The target, sulfurtransferase complex subunit TusC from Gammaproteobacteria: MSTTETKNLLFVFDKAPHSSPAAKEGLDALLTASAFGQNVTLLLIGDGIYQIMTNQDPSLLPSKNTAAIFQALDMYGIEKIVTLQSTLDERNLTTADLTIECGIISNDEIADLYSAQQQILSF

The starting binder, a nanobody: EVQLVESGGGLVQPGGSLRLSCTTSTSLSSFTLMGWYRQAPGKQRELVASIKRDGSTLYADSMKGRFTISRDNARNTVFLEMNNLTTEDTAVYYCNARRRRSLYYTDVYWGQGTQVTVSS

Folding the sequences together gives this model.
Amino acid sequence: MSTTETKNLLFVFDKAPHSSPAAKEGLDALLTASAFGQNVTLLLIGDGIYQIMTNQDPSLLPSKNTAAIFQALDMYGIEKIVTLQSTLDERNLTTADLTIECGIISNDEIADLYSAQQQILSF
Amino acid sequence: EVQLVESGGGLVQPGGSLRLSCTTSTSLSSFTLMGWYRQAPGKQRELVASIKRDGSTLYADSMKGRFTISRDNARNTVFLEMNNLTTEDTAVYYCNARRRRSLYYTDVYWGQGTQVTVSS
Repeated sequence: MSTTETKNLLFVFDKAPHSSPAAKEGLDALLTASAFGQNVTLLLIGDGIYQIMTNQDPSLLPSKNTAAIFQALDMYGIEKIVTLQSTLDERNLTTADLTIECGIISNDEIADLYSAQQQILSF
Repeated sequence: EVQLVESGGGLVQPGGSLRLSCTTSTSLSSFTLMGWYRQAPGKQRELVASIKRDGSTLYADSMKGRFTISRDNARNTVFLEMNNLTTEDTAVYYCNARRRRSLYYTDVYWGQGTQVTVSS
């Protein structure tokens, strides 16, 4: 029997890499959800954008293991990775500062994204 | 209707090898990602290896160097060659295919699984 209920799940990372262990816990949950075939979207907002930054300050960089996982998310089946223009603007960042491709969504698109989810998980 | 059919599982002694096959009912080129996952009793399902349409591959750390994923578009088949097997490799192996339809939707397909048992 291969019938599985597919859910739209949104994983929101909003914490800096070194401020808590939340990123590792979030990645474990994200990879698990993907391995069971769920429709997973990763939203990096607030200080969560630092998880994928090429920042020159070592205190802001994620661990090597966490960074490696972020760099290969599409191969783990996570192809929808997004952030807000305001997240980048408030930190004086552009997409050139990020280690992976990350879509930028508008206020209208974020509202649509949230309304389409069966579960929203914050880390 | 997309179907994935695994074959090639079975009983093998430690140190042995197996080649798993996953044949799809539609063209492999229609999928953005194909992969092999496994689930041992009492454990969570985990990625073993994946392969993109362009041939790029990723392997879970514990499989690196022992397992090889490949694709044959003409036969609509993805393979997993497993070498130097240990009892820790005993699991049901599932073929997975993903097709990105739009910004908001990805279709995900699973096979029924094939049992691999490594036992002396």

The site centered on two stretches of the target, Ser34 to Gly37 and Asp74 to Lys80, each running from a helix into a loop. The binder's framework lay against the first, CDR1 and CDR2 met the second, and CDR3 reached both. Residues are numbered sequentially along each chain, not by an antibody scheme. Every structure and effect described here was predicted, and none was measured.

## Candidate 1: Positions 52 and 98

Introduced into the binder, Lys52Thr and Arg98Glu gave a severely compromised predicted affinity. Lys52 in CDR2 had formed a salt bridge with target Asp74, and Arg98 in CDR3 had hydrogen-bonded to target Ser34. No reliable pose emerged. Losing both positive charges near acidic target residues may have been responsible, but the two effects could not be separated.

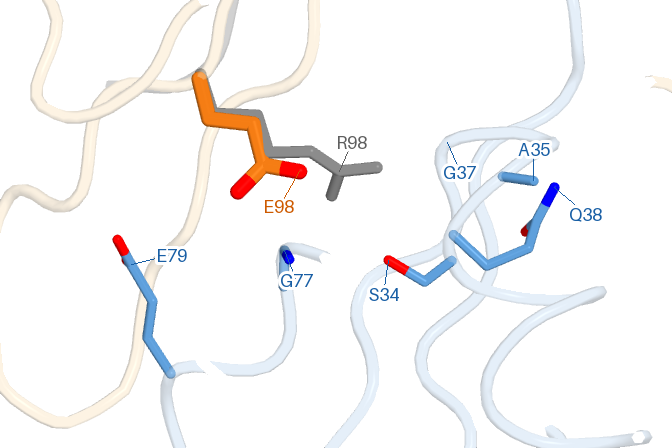
Arg98Glu overlaid on the earlier pose near Ser34 and Glu79, with the old side chain gray, the new orange and target residues blue. The close-ups each come from a single predicted structure, whose polar contacts are dashed; the text goes by what most predictions agree on, which may be fewer bonds.

## Candidate 2: Position 100

With Arg100Lys included, the binder was predicted to track the starting design closely. The CDR3 arginine had only grazed target Glu79, whereas lysine packed against it and hydrogen-bonded to its backbone. The extra contact brought no evident benefit, and the change was set aside.

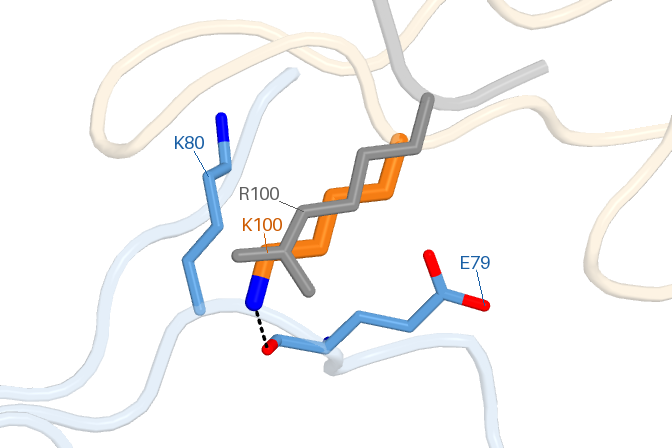
Arg100Lys beside target Glu79 and Lys80.

## Candidate 3: Position 50

Given Ser50Trp, the model expected greatly diminished binding. The small CDR2 serine had hydrogen-bonded to the backbone of target Met75. With tryptophan the binder could not be placed confidently, perhaps because this arrangement of the interface left no room for the ring.

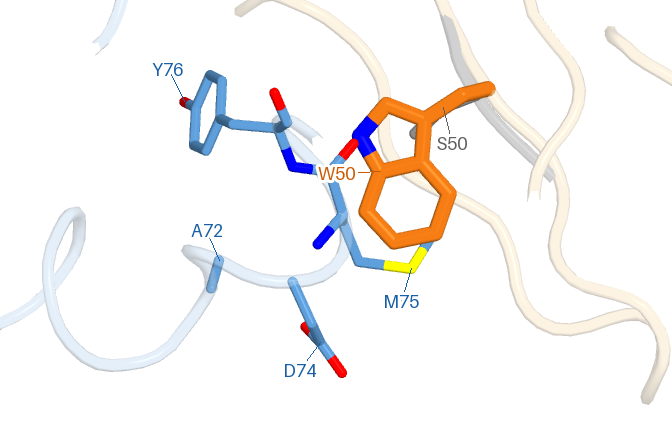
Ser50Trp overlaid on the earlier pose near target Met75 and Tyr76.

## Candidate 4: Positions 33 and 52

Applied to the starting design, Leu33Trp and Lys52Arg strongly disfavored predicted binding. Both Leu33 in CDR1 and Lys52 had rested against target Met75. Arginine preserved the charge facing target Asp74, yet no dependable pose remained. Either larger side chain might have crowded the site.

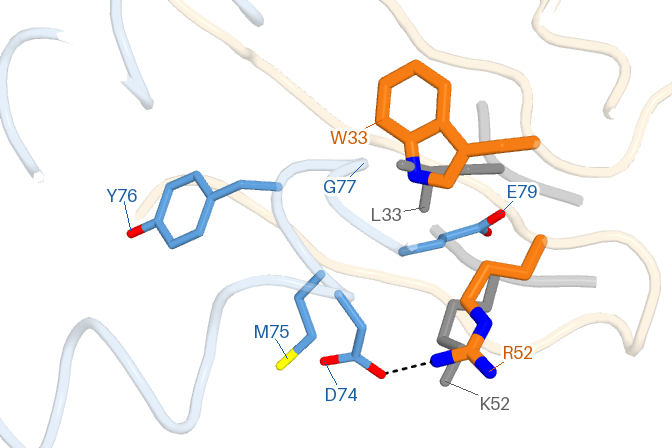
Leu33Trp and Lys52Arg near target Asp74 and Met75.

## Candidate 5: Positions 33 and 100

The binder with Leu33Tyr and Arg100His was predicted to fall far short of the starting design, and its placement was uncertain. A second aromatic replacement for the leucine against target Met75 had fared badly, suggesting limited space, although neither was tested alone.

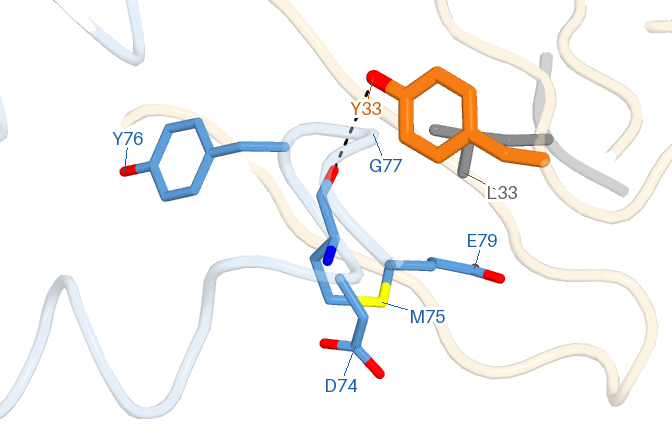
Leu33Tyr near target Met75 and Glu79.

## Candidate 6: Position 58

Due to Leu58Val, the modeled interaction was undermined. Leu58 in CDR2 had packed against target Met75 and Tyr76. No firm pose was found with valine, which is also hydrophobic but may have been too short to cover them.

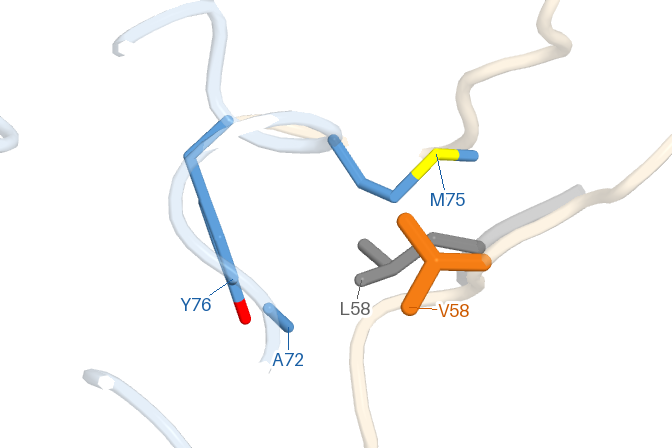
Leu58Val near target Ala72, Met75 and Tyr76.

## Candidate 7: Position 58

Introduced into the binder, Leu58Lys sharply lowered the predicted affinity and left the pose unresolved. Lysine had ample length, but its charge probably suited the nonpolar surface of target Met75 and Tyr76 poorly.

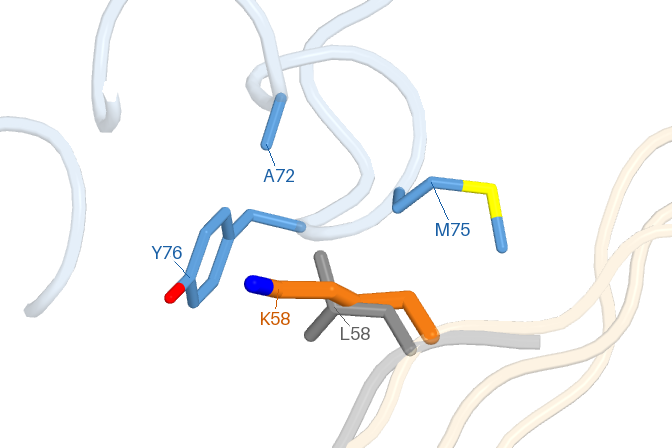
Leu58Lys near target Met75 and Tyr76.

## Candidate 8: Positions 57 and 58

With Thr57Ser and Leu58Pro included, the binder was expected to trail the starting design badly. Thr57 had only brushed target Met75, so the likelier cause was proline, which lacks leucine's reach and can distort a strand. No credible pose was available to check this.

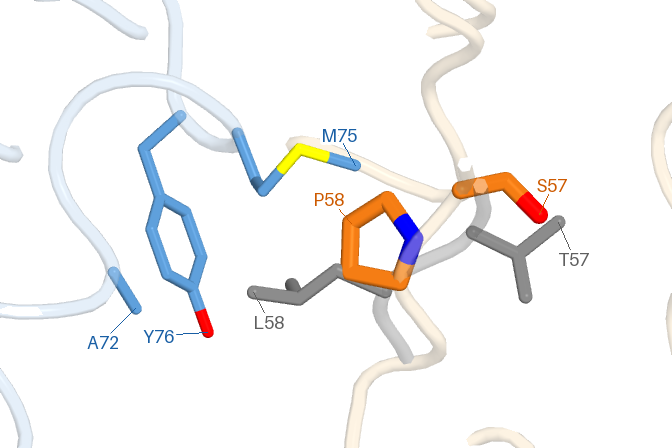
Leu58Pro and Thr57Ser near target Met75 and Tyr76.

## Candidate 9: Position 98

Given Arg98Lys, the model expected much weaker binding and settled on no clear pose. Arginine had hydrogen-bonded to both the side chain and backbone of target Ser34 and packed on target Gly77. Charge alone was evidently insufficient here, and the broad, flat guanidinium group may have mattered.

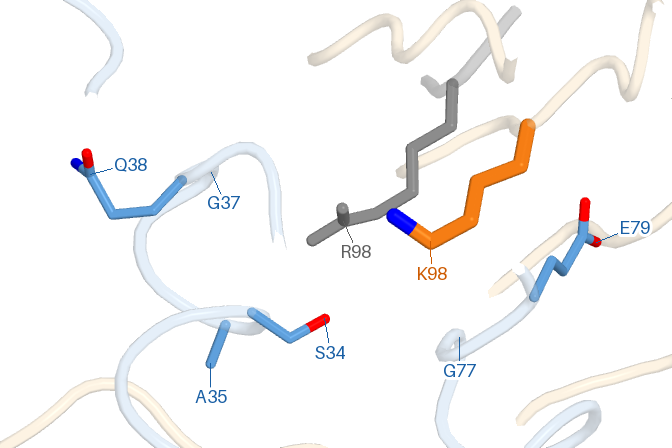
Arg98Lys near target Ser34 and Gly77.

## Candidate 10: Position 58

Applied to the starting design, Leu58Tyr was neutral for predicted binding and was not kept. Tyrosine preserved the packing on target Met75 and Tyr76, reached Ala72 and hydrogen-bonded to Tyr76. The position appeared to need a sizable, uncharged side chain.

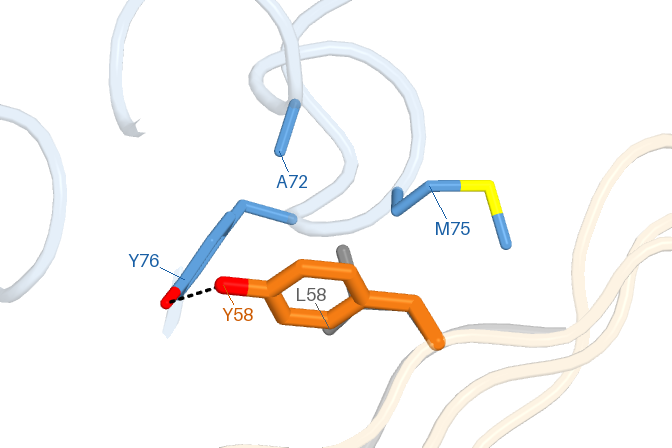
Leu58Tyr against target Ala72, Met75 and Tyr76.

## Candidate 11: Positions 100 and 108

The binder with Arg100Lys and Val108Ile was predicted to outbind the starting design, and became the best design so far. Lys100 again engaged target Glu79, while Ile108 in CDR3 packed on target Gly37, as valine had. Since Arg100Lys alone was neutral, the gain probably came from isoleucine's extra bulk or from the pairing.

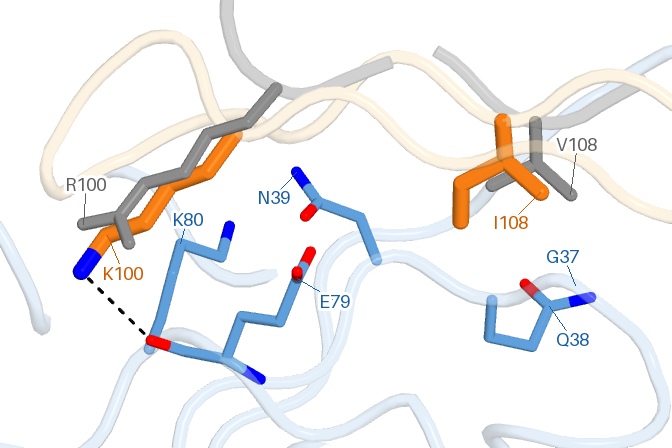
Val108Ile and Arg100Lys near target Gly37 and Glu79.

## Candidate 12: Position 104

Due to Tyr104Ile, the modeled interaction was reinforced, and the change was carried forward. In the preceding design, this CDR3 tyrosine had made backbone-mediated hydrogen bonds with target Lys80 and Glu109 and packed on Asp112 and Leu113. Isoleucine instead packed against target Ile105, Glu109 and Leu113, a partly hydrophobic patch that plausibly suited an aliphatic side chain.

Binder Leu103 also gained contact with target Gly103, and binder Thr106 with target Lys80. Binder Ile108 left target Gly37, and binder Trp110 left target Ala35.

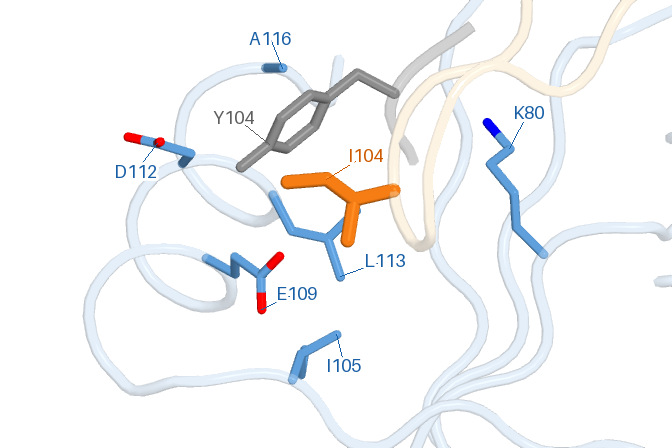
Tyr104Ile among target Ile105, Glu109 and Leu113.

## Candidate 13: Positions 33 and 108

Introduced into the binder, Leu33Asp and Ile108Arg compromised the predicted affinity. Leu33 had by now only skimmed target Asp74, Met75, Gly77 and Glu79, and aspartate made no stable contact. Arg108 replaced packing on target Asn39 with a hydrogen bond and packed on Gly37. Binder Thr32 lost its bond to target Glu79, though other bonds formed. Repulsion between Asp33 and the target's acids was one possible cause, but neither change was isolated.

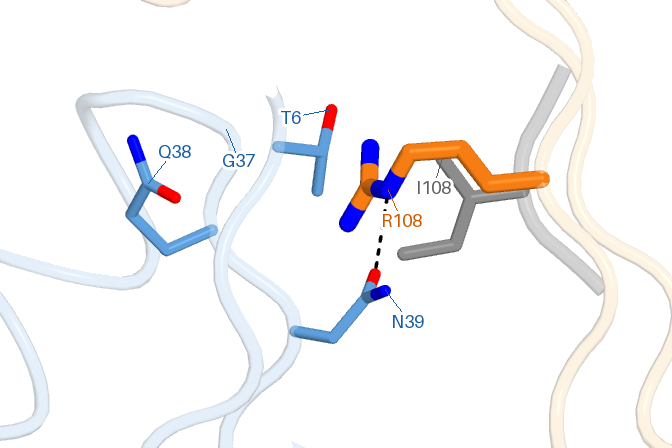
Ile108Arg beside target Gly37 and Asn39.

## Candidate 14: Position 98

With Arg98Tyr included, the binder was predicted to track the best design so far, which therefore stood. Arginine, no longer bonded to target Ser34, had been hydrogen-bonding to the backbone of target Gly77, and tyrosine packed on that glycine instead. A flat group apparently served without a charge in this setting.

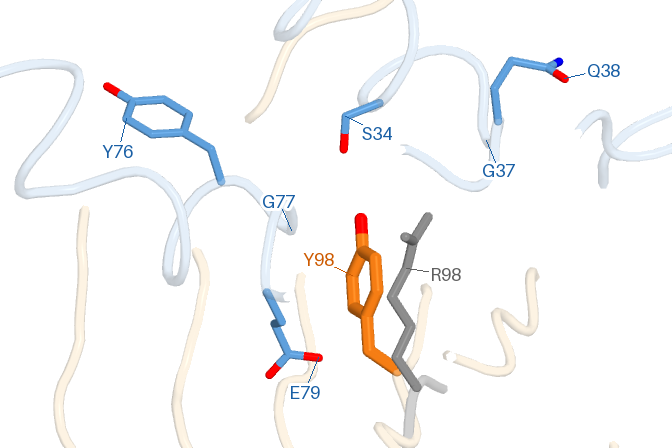
Arg98Tyr beside target Gly77.

## Candidate 15: Position 105

Given Tyr105Pro, the model expected diminished binding. Both side chains touched the target only lightly, near Lys80. However, binder Leu103 lost target Gly103 and Ile105, and binder Ile104 lost target Glu109. Proline probably reshaped CDR3, at a cost that new contacts elsewhere did not repay.

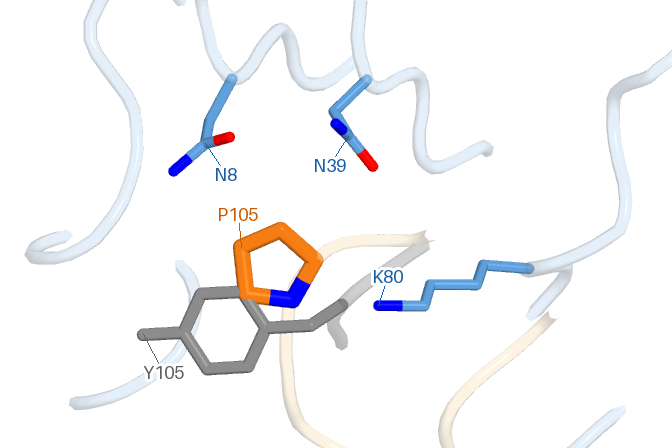
Tyr105Pro near target Asn8, Asn39 and Lys80, with the old binder overlaid on the new pose.

## Candidate 16: Position 104

Applied to the best design so far, Ile104Asp strongly disfavored predicted binding. The packing on target Ile105, Glu109 and Leu113 vanished, leaving a faint contact with Lys80, and binder Leu103 and Thr106 lost their packing too. A carboxylate was presumably unwelcome on a hydrophobic patch bordered by target Glu109 and Asp112.

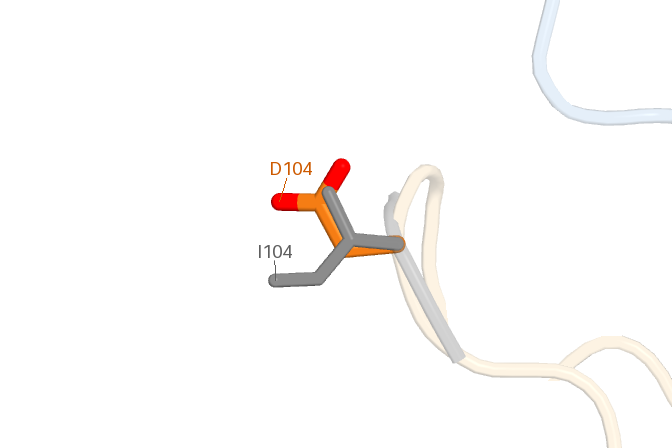
Ile104Asp with the old binder overlaid on the new pose, and no target residue near enough to be drawn.

## Candidate 17: Position 50

The binder with Ser50Trp was predicted to outbind the best design so far, and replaced it. Tryptophan gave up serine's hydrogen bond to target Met75 and packed on target Tyr76 and Gly77. Binder Leu58 lost Met75, while framework Tyr37 bonded to the target backbone at Ser34, and framework Arg45 at Glu5 and Phe36.

The same change had been very unfavorable in candidate 3. The intervening CDR3 changes may have shifted the binder enough to admit the ring, a reminder that a substitution's value depends on its background.

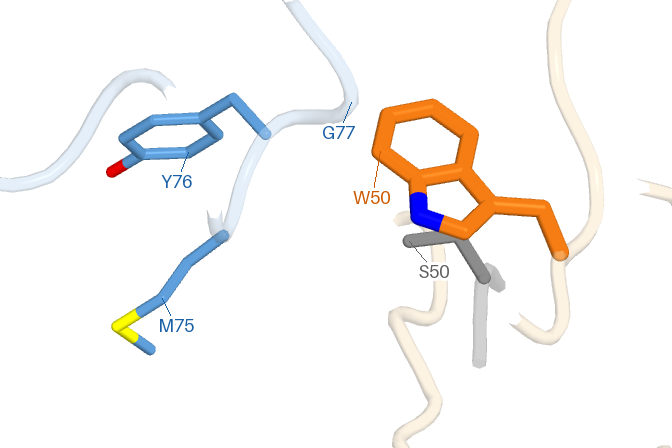
Ser50Trp beside target Met75, Tyr76 and Gly77.

## Candidate 18: Position 106

Due to Thr106Ser, the modeled interaction was weakened. Serine kept threonine's hydrogen bond and packing with target Lys80 and added bonds to Asn39. Yet binder Arg98 lost its bonds to the backbone of target Gly37 and Gln38, and binder Arg45 its bond to target Glu5. Threonine's methyl group may have steadied CDR3.

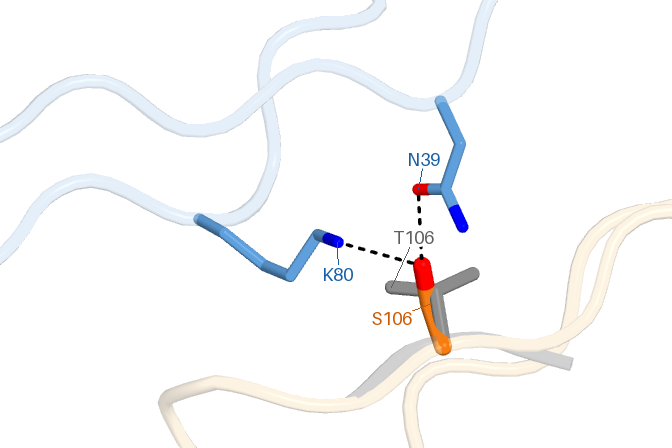
Thr106Ser beside target Asn39 and Lys80.

## What the target favored

Candidate 17 was the best overall, carrying Ser50Trp, Arg100Lys, Tyr104Ile and Val108Ile. It had a confidently modeled interface and was predicted to bind far better than the start.

Its sequence: EVQLVESGGGLVQPGGSLRLSCTTSTSLSSFTLMGWYRQAPGKQRELVAWIKRDGSTLYADSMKGRFTISRDNARNTVFLEMNNLTTEDTAVYYCNARRKRSLIYTDIYWGQGTQVTVSS

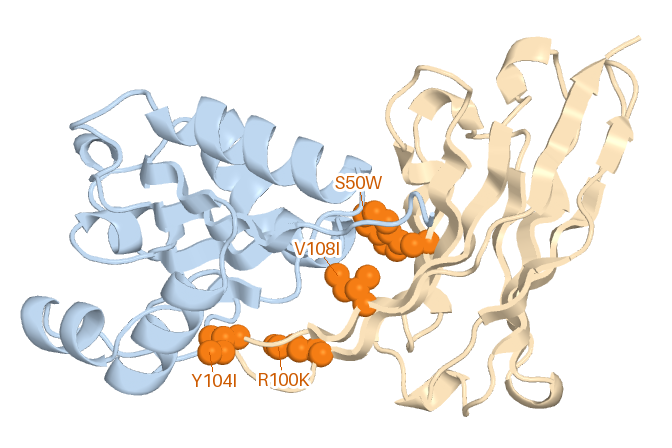
The final complex, with the target pale blue, the binder pale orange and the changed side chains as orange spheres.

The predictions favored hydrophobic packing in two places. Target Ile105 and Leu113 suited isoleucine at binder position 104, supported by Leu103. Target Tyr76 suited leucine or tyrosine at 58 and, once CDR3 had changed, tryptophan at 50.

Around these patches, binder Lys52 paired with target Asp74, Thr32 and Lys100 met Glu79, Thr106 held Lys80, and Ile108 packed on Asn39. Position 98 favored a broad, flat side chain, either arginine or, in the background tested, tyrosine. Framework Tyr37, Arg45, Leu47 and Trp110 together engaged target Ser34 to Gly37 and the N-terminal segment.

The predictions argued against aspartate at 104, proline at 105, serine at 106, lysine at 98, and short or charged side chains at 58. Replacing Leu33 or Lys52 was also unfavorable, though only ever tested in combination. Added hydrogen bonds alone did not ensure better predicted binding, particularly when contacts elsewhere were lost.